Researcher: The target is an alpha/beta hydrolase from Burkholderiales, possibly one domain of a larger protein.

Target sequence: MDYDPDGRPGWALLFANRGWDVYVVDWPGVGRSGTRPENLADTPADLVNALALLLERTGPSVLVGHSIGAAVALKLTERHPESIRAVAALAPASVESVGSVVPPSPLDEFSGTTREGARQRFANSAKFPEAAFDRYFASLVLYGPRIHNAAIGLTDELKLDRSKTGLWNKRVPTLVLAADDDMTVPASRMAETTRVMGVPMTMLGRNWSMPGHGHLFIVELESEAIAGRVEEWLAIALRR

The starting design is a 66-residue minibinder: MEISLDEFFKKAEELRKTGDKELFEKERKNTKEIDDEKKVDGYVLRFIFKDINGELQTKTYPIKFD

The predicted pose of the binder on its target:
């Protein structure tokens, strides 16, 4: 069962409990998938292609992605809109321009997060369960430089096509959800992504009355209520 | 041991439609054995669903994309 670092049920379990068939993909360097030297060559296109193969088996599906996973989900939707019933992008990585102090990764090195960096950018919010920080940090794995560099805006592979604004919320129901205290992808950086897409940015505090969340709002205190609101949005979106 | 997407979905359909707790236990042990020894190469796919008895199940497999 998928659990938050503090032992609460995670979003995959919550959605499955409400009757969804939930598929969670761990690519090299995430979750239970380890990292090996050949993964230095992994690209965002590799991730998108793998997920497209999964969609061929599931048929049209809902995508829910967080951070880098949200950026991948948006790119997958752009390339295969006929396979996507709706997409919820949760704090998508700010791929549209360089604005991060995080340096690029050399192509012969894996990327990871320092303990201090994780505390300051990921686990900074008032609603992060502080007692769970050590477990959260221990769960992090190294990931490939090409995925890292795309996620911070240095390469174009995850950038969205500006000519496809007719896709978002017009062909594919789309939610872009941001947290007010996100220090990894602040609202100003999130707004760059939503401007490219031509969709509104939904703020947890301002629009959903859920203030005090940071980048990791999917595992923070009250995350079950956020999941509930996302599911409510999905129920409306899937009626067309 | 990696499995194909087609093999994964065949297993998932079988597990989804059964209430056989012995089959769930056997599949759980196989998944746990693989996961407990080391991280796997490539992709890991988790399927989380309610079985026919209304109980939540998680099935985790290493996947080779063809």
């Amino acid at each position: 069962m998928d659990y938050d670092p503090d032992g609460r049920p995670g979003w995959a379990l919550l959605f499955a409990n409400r009757g969804w068939d939930v598929y969670v993909v761990d690519w090299p360097g995430v979750g239970r998938s380890g990292t090996r030297p050949e993964n230095l060559a992994d690209t965002p296109a590799d991730l998108v292609n793998a997920l497209a193969l999964l969609l061929e088996r599931t048929g049209p599906s809902v995508l829910v992605g967080h951070s880098i996973g949200a950026a991948v989900a948006l790119k997958l939707t752009e390339r295969h809109p006929e396979s996507i019933r709706a997409v919820a992008a949760l704090a998508p990585a700010s791929v549209e321009s360089v604005g991060s102090v995080v340096p690029p990764s050399p192509l012969d090195e894996f990327s990871g997060t320092t303990r201090e960096g994780a505390r300051q950018r990921f686990a900074n919010s008032a609603k992060f369960p502080e007692a769970a920080f050590d477990r959260y940090f221990a769960s992090l794995v190294l990931y490939g430089p090409r995925i890292h560099n795309a996620a911070i805006g240095l390469t174009d592979e995850l950038k969205l096509d500006r000519s496809k604004t007719g896709l978002w919320n017009k062909r594919v129901p789309t939610l872009v959800l941001a947290a007010d205290d996100d220090m990894t992808v602040p609202a100003s950086r999130m707004a760059e992504t939503t401007r490219v897409m031509g969709v509104p940015m939904t703020m947890l505090g301002r629009n959903w009355s859920m203030p005090g969340h940071g980048h990791l709002f999917i595992v923070e205190l009250e995350s079950e209520a956020i999941a509930g609101r996302v599911e409510e949005w999905l129920a409306i979106a899937l009626r067309r | 041991m990696e499995i194909s997407l087609d093999e994964f979905f065949k297993k998932a359909e079988e597990l989804r439609k059964t209430g056989d707790k012995e089959l769930f236990e056997k599949e759980r042990k196989n998944t746990k054995e693989i996961d407990d020894e080391k991280k796997v190469d490539g992709y890991v796919l988790r399927f989380i669903f309610k079985d026919i008895n209304g109980e939540l199940q998680t099935k985790t497999y290493p996947i080779k994309f063809d």

What does the site look like?

Modeller: The target presents a strand, V22 to D26, that pairs with the binder's first strand. Beside it lie a helical face carrying A50, L53, L54 and R57, a helix carrying A16 and N17, and a loop from G31 to R36. All structures and binding changes here are computed, not measured. Each trial is compared with the baseline, the best design so far, and mutations always name binder residues.

Researcher: Trial 1 is D6F with D41A. Helix residue D6 forms a salt bridge with target R57, and loop residue D41 with target R36. Is the pair expected to enhance or reduce affinity?

Modeller: Neither, so the baseline stays. F6 and A41 still touch those arginines, without the charge pairing. The bridges may be worth little, as is common near solvent.

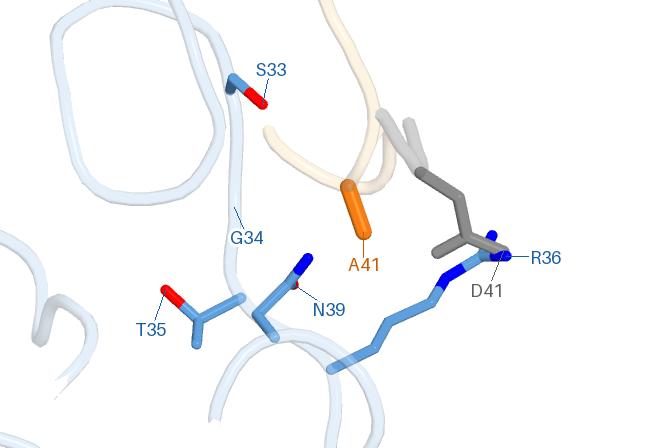
D41A near target G34, T35 and R36, with the old side chain gray, the new one orange and target residues blue. Here and below, any dashes link polar atoms that lie close in one sampled model; the discussion ignores those that don't recur across predictions.

Researcher: Trial 2 is K50W with F65Y. Strand residue K50 hydrogen-bonds to the backbone of target N17, and loop residue F65 rests on target A50 and L53. Would binding differ?

Modeller: Yes, it is predicted to be weaker. W50 bonds to the backbone of target A16 instead, and Y65 loses target L53. A hydroxyl may suit that nonpolar face poorly, though either mutation could be responsible.

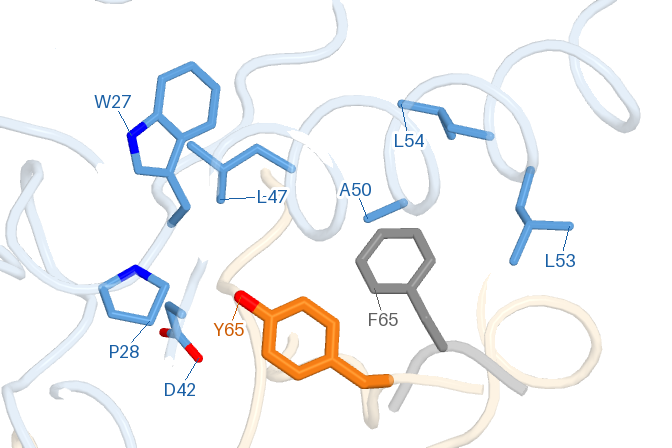
F65Y near target A50, L53 and L54.

Researcher: Trial 3 is L45W with F47R, on the pairing strand. L45 touches target Y23 and L54, and F47 target D21 and Y23. What is the impact on the bound state?

Modeller: It is predicted to be greatly destabilised, with no reliable binding arrangement to inspect. Tryptophan may overfill the leucine's space, and arginine brings charge to a largely nonpolar contact.

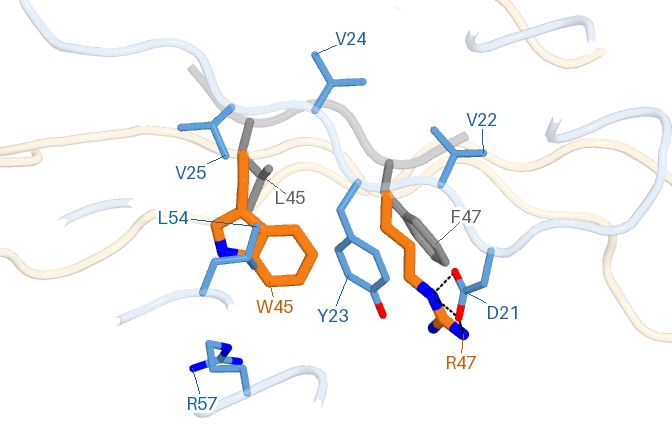
L45W and F47R near target D21, Y23 and L54.

Researcher: Trial 4 is R16N with T58S. R16, in the first helix, forms a salt bridge with target D21, while T58, in the second strand, has no stable target contact. Enhancing or reducing?

Modeller: Expected to be reducing. Neither new residue holds onto the target. The short, neutral asparagine gives up the bridge, a plausible cost, though serine could also weaken the binder's own strand.

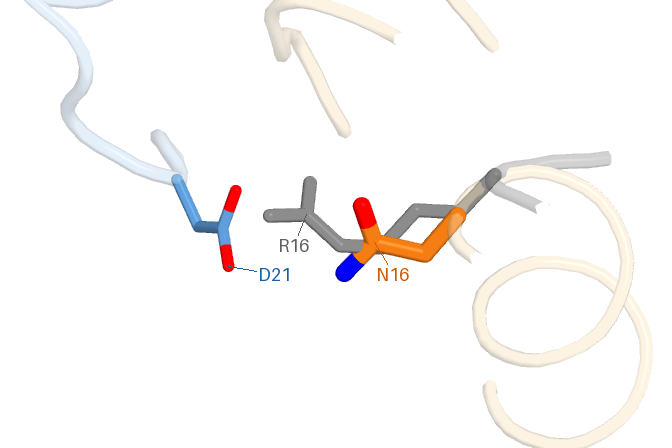
R16N with target D21.

Researcher: Trial 5 is Y43W with F47Y. Loop residue Y43 lies against target W27, P28, L47 and A50, and F47 against target D21 and Y23. Would the binder hold on any differently?

Modeller: Yes, more strongly in the prediction, and both mutations enter the baseline. W43 also reaches target V25, and Y47 adds a hydrogen bond to target D21. Fuller coverage of the hydrophobic patch and the new bond could each contribute.

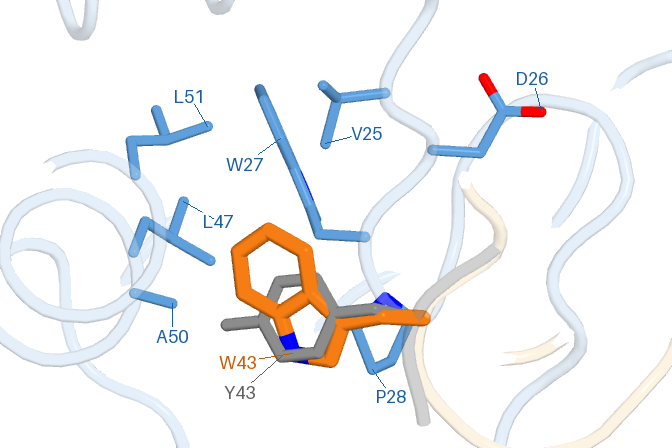
Y43W among target V25, W27, P28, L47 and A50.

Researcher: Trial 6 combines R16Y, K50R and F65L. The old residues contact target D21, N17, and A50 with L53, respectively. How does the bound state respond?

Modeller: It is modelled as destabilised. Y16 loses the salt bridge, R50 keeps the backbone bond to target N17 but stops packing there, and L65 loses target L53. These losses may add up.

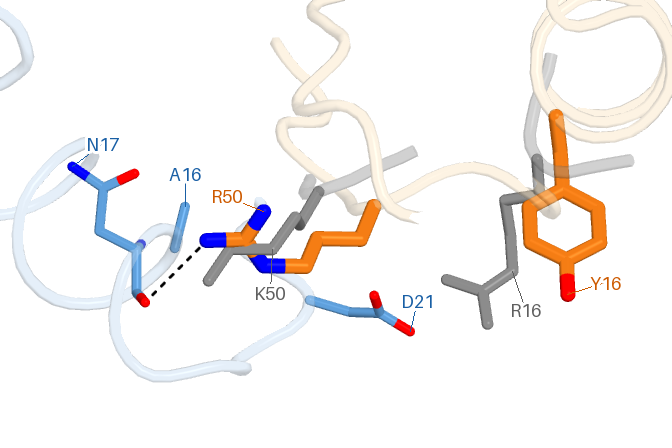
K50R and R16Y near target A16, N17 and D21.

Researcher: Trial 7 combines D35E, E37R and K59M. D35, in the second helix, forms a salt bridge with target R32. Loop residue E37 and strand residue K59 make no lasting target contact. Is affinity expected to rise or fall?

Modeller: It is expected to rise greatly, and all three join the baseline. E35 keeps the bridge but approaches the like-charged target D2, while R37 and M59 stay off the target. Binder L56 gains target L13, and binder I34 loses target R32. These contacts don't explain so large a gain.

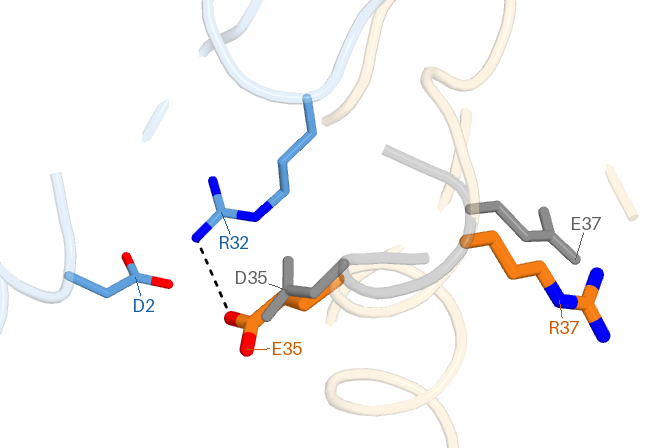
D35E and E37R with target D2 and R32.

Researcher: Trial 8 combines G42Y, R46N and Y47W. Loop residue G42 bonds through its backbone to target S33. Strand residue R46 pairs with target V24 and bridges to target D2, near the like-charged R32. Y47 contacts target D21 and Y23. Would binding change?

Modeller: Yes, it is predicted to weaken, so the baseline stays. Y42 keeps its backbone bond, and N46 trades the salt bridge for hydrogen bonds, including to target D26 and R32. W47 still bonds to target D21, but binder W43 loses target L51. The added bulk may shift the fit.

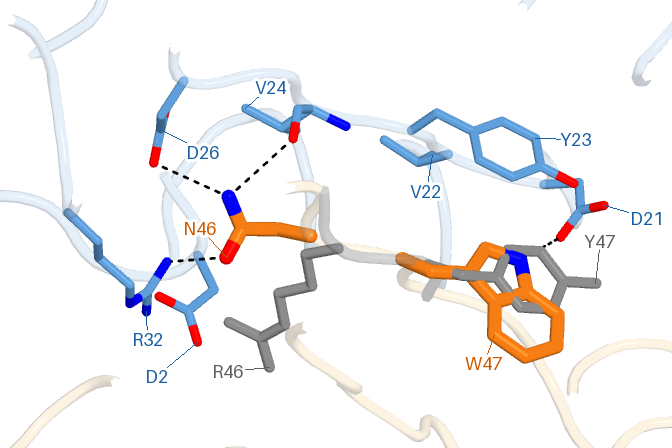
R46N and Y47W near target D2, D21, Y23, D26 and R32.

Researcher: Trial 9 is K38P with I52P, at loop positions with no persistent target contact. What happens to the bound state?

Modeller: It is predicted to be essentially unaltered. Neither proline engages the target, and these loops apparently accept a more constrained backbone.

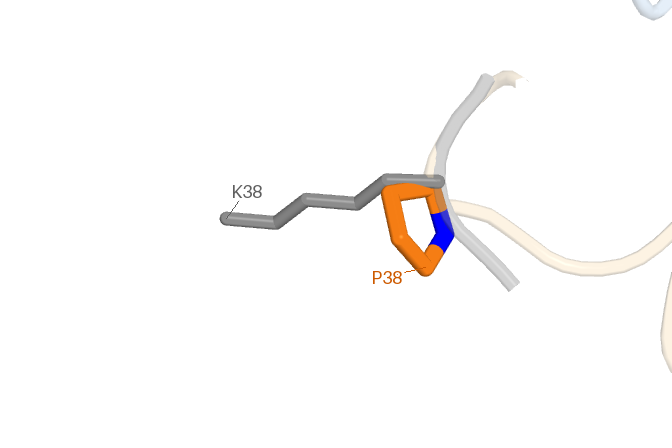
K38P, with no target residue close enough to draw.

Researcher: Trial 10 is R46K with Y47L. R46 bridges to target D2, and Y47 hydrogen-bonds to target D21 while touching Y23. Enhancing or reducing?

Modeller: Expected to be neither. Both side-chain bonds disappear, but K46 keeps the backbone pairing with target V24 and L47 still touches target Y23. Those contacts may matter more, and binder R16 may compensate by bonding to target D21 and Y23.

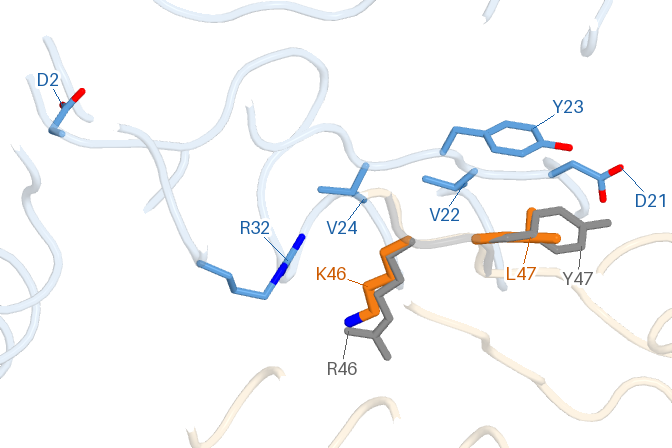
R46K and Y47L near target D2, D21, Y23 and V24.

Researcher: Trial 11 combines F8H, W43F and V44I. Helix residue F8 touches target Y23, and W43 covers the patch around target W27, now including L51. Strand residue V44 pairs with target D26 and touches R32 and S33. Would binding differ?

Modeller: Yes, the model has it weaker. H8 only grazes target Y23, F43 loses target L47, and I44 keeps its pairing but leaves target R32 and S33. Thinner packing is a likely cause, though no single mutation can be blamed.

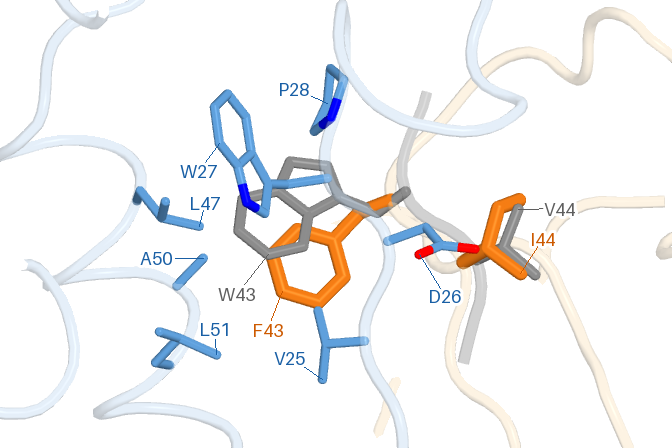
W43F and V44I near target V25, D26, W27 and L47.

Researcher: Trial 12 is L5A with F49M. Helix residue L5 lies on target L53, L54 and R57, while strand residue F49 brushes target W20 and D21. How is the bound state affected?

Modeller: It is computed to be about as stable. A5 keeps only target R57, and M49 remains peripheral. Binder F65 now reaches target L54, perhaps making up for the smaller side chain.

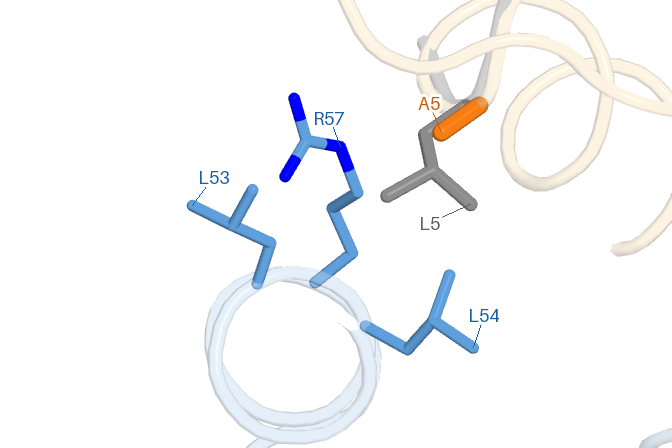
L5A near target L53, L54 and R57.

Researcher: Trial 13 is K39Q with W43Y. Loop residue K39 bonds to the backbone of target G31 and lies along G31 to G34 and V141. W43 sits on its hydrophobic patch. Is this expected to enhance or reduce affinity?

Modeller: Neither. Q39 makes no steady contact, and Y43 gives up target V25 and L51 but retains W27, P28, L47 and A50. The lysine's contacts seem dispensable, and tryptophan alone cannot be credited with the gain in trial 5.

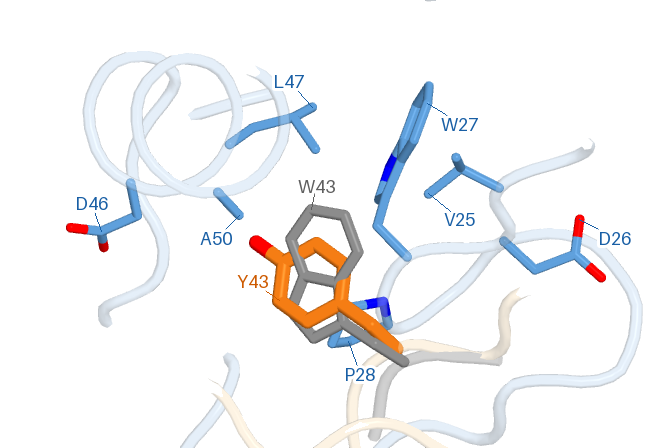
W43Y near target V25, W27, P28, L47 and A50.

Researcher: Trial 14 is L5W with F49K. L5 contacts target L53, L54 and R57, and F49 lightly touches target W20 and D21. Would binding be any different?

Modeller: Yes, it is predicted to be far weaker. W5 touches only target L54, and K49 forms a salt bridge with target D21. Since alanine at position 5 also lost contacts and was tolerated, crowding by tryptophan is a likelier cause than lost packing. Lysine could also disturb the binder's fold.

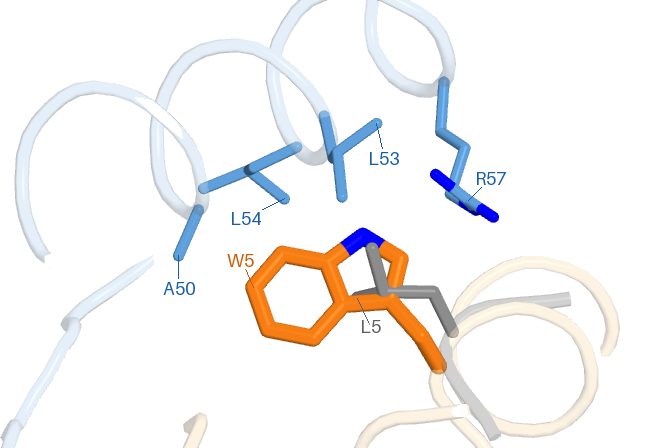
L5W near target L53, L54 and R57.

Researcher: Trial 15 is K39Q with F65V. K39 runs along the target loop from G31, and F65 rests on target A50 and L53. What is the impact on the bound state?

Modeller: Essentially none is predicted. Q39 touches only target G34, while V65 keeps both partners. Tyrosine and leucine lost target L53 in their trials, so that contact may count for more than a ring.

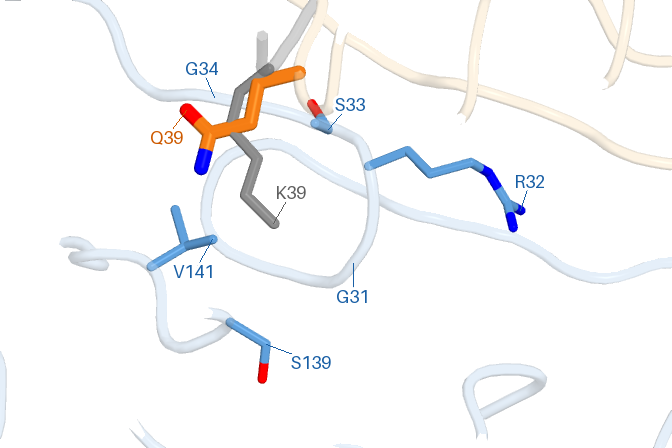
K39Q near target G31 to G34 and V141.

Researcher: Trial 16 is K39R with Y47F. K39 bonds to the backbone of target G31, and Y47 to target D21. Enhancing or reducing?

Modeller: Expected to be neither. R39 bonds to the backbone of target L140 instead. F47 keeps its packing without the hydrogen bond, and binder R16 bridges to target D21. The hydroxyl appears optional.

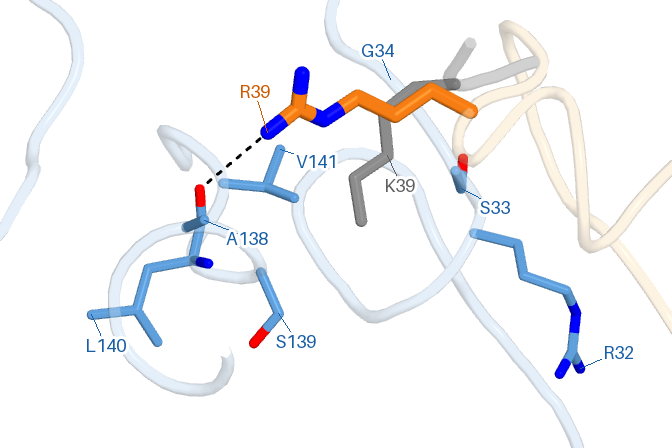
K39R near target R32, G34, L140 and V141.

Researcher: Trial 17 combines E35D, G42L and L56F. E35 bridges to target R32, G42 bonds to target S33, and L56, in the second strand, touches target L13, A16 and N17. Would binding change?

Modeller: Not appreciably, by prediction. D35 keeps the bridge and F56 the same partners. L42 gains target P28 and G34 to R36, but its backbone bond goes, and binder V40 swaps two backbone bonds for one. Gains and losses may cancel.

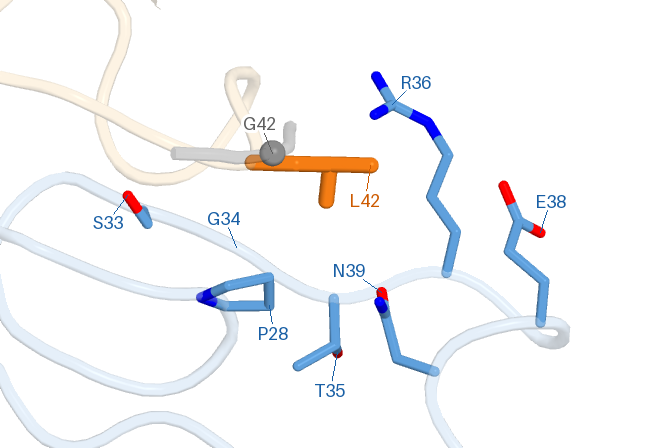
G42L near target P28 and S33 to R36.

Researcher: Trial 18 is L5F with Y47R. L5 touches target L53, L54 and R57, and Y47 target D21 and Y23. How does the bound state fare?

Modeller: It is predicted to be destabilised. F5 keeps all three partners, and R47 bridges to target D21 and bonds to Y23. However, binder F8, L45 and I48 lose target Y23, V25 and L13, respectively. Either newcomer may unsettle the surrounding packing.

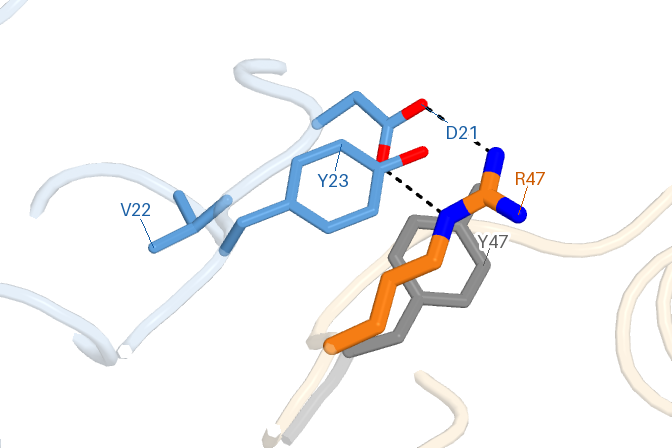
Y47R near target D21, V22 and Y23.

Researcher: Which design is best overall?

Modeller: The one from trial 7, carrying D35E, E37R, Y43W, F47Y and K59M. It is predicted to bind far better than the start, with a confidently modelled interface.

Final sequence: MEISLDEFFKKAEELRKTGDKELFEKERKNTKEIEDRKKVDGWVLRYIFKDINGELQTMTYPIKFD

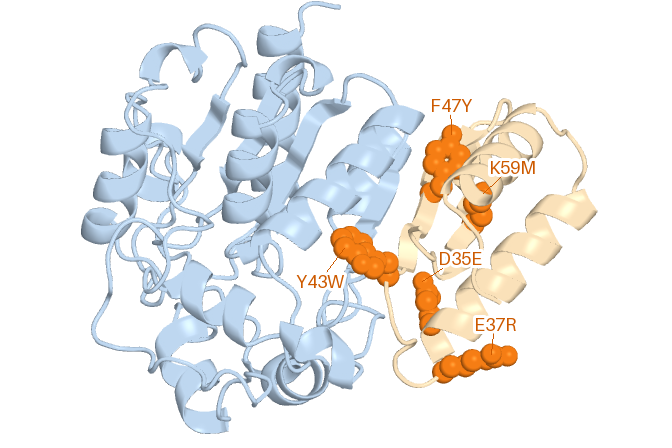
The final complex, with the target pale blue, the binder pale orange and side chains that differ from the start as orange spheres.

Researcher: What does this target want from a binder?

Modeller: The predictions favor backbone pairing from binder positions 44, 46 and 48 to target D26, V24 and V22, flanked by hydrophobic packing. That means tryptophan or tyrosine at 43, leucine at 45, and tyrosine, phenylalanine or leucine at 47 against target Y23. The best design also uses phenylalanines at 8 and 9, leucine at 5, where alanine is tolerated, and a nonpolar residue at 65 that reaches target L53.

Among polar positions, they favor keeping R16, K50 and an acid at 35 facing target R32, while 6, 39 and 41 look permissive. R37 and M59 are worth retaining, though their role is unexplained. They disfavor aromatic bulk at 5 or 45, arginine at 47 and lysine at 49, even where a new salt bridge forms. Each of those came with another mutation, so the individual blame is inferred.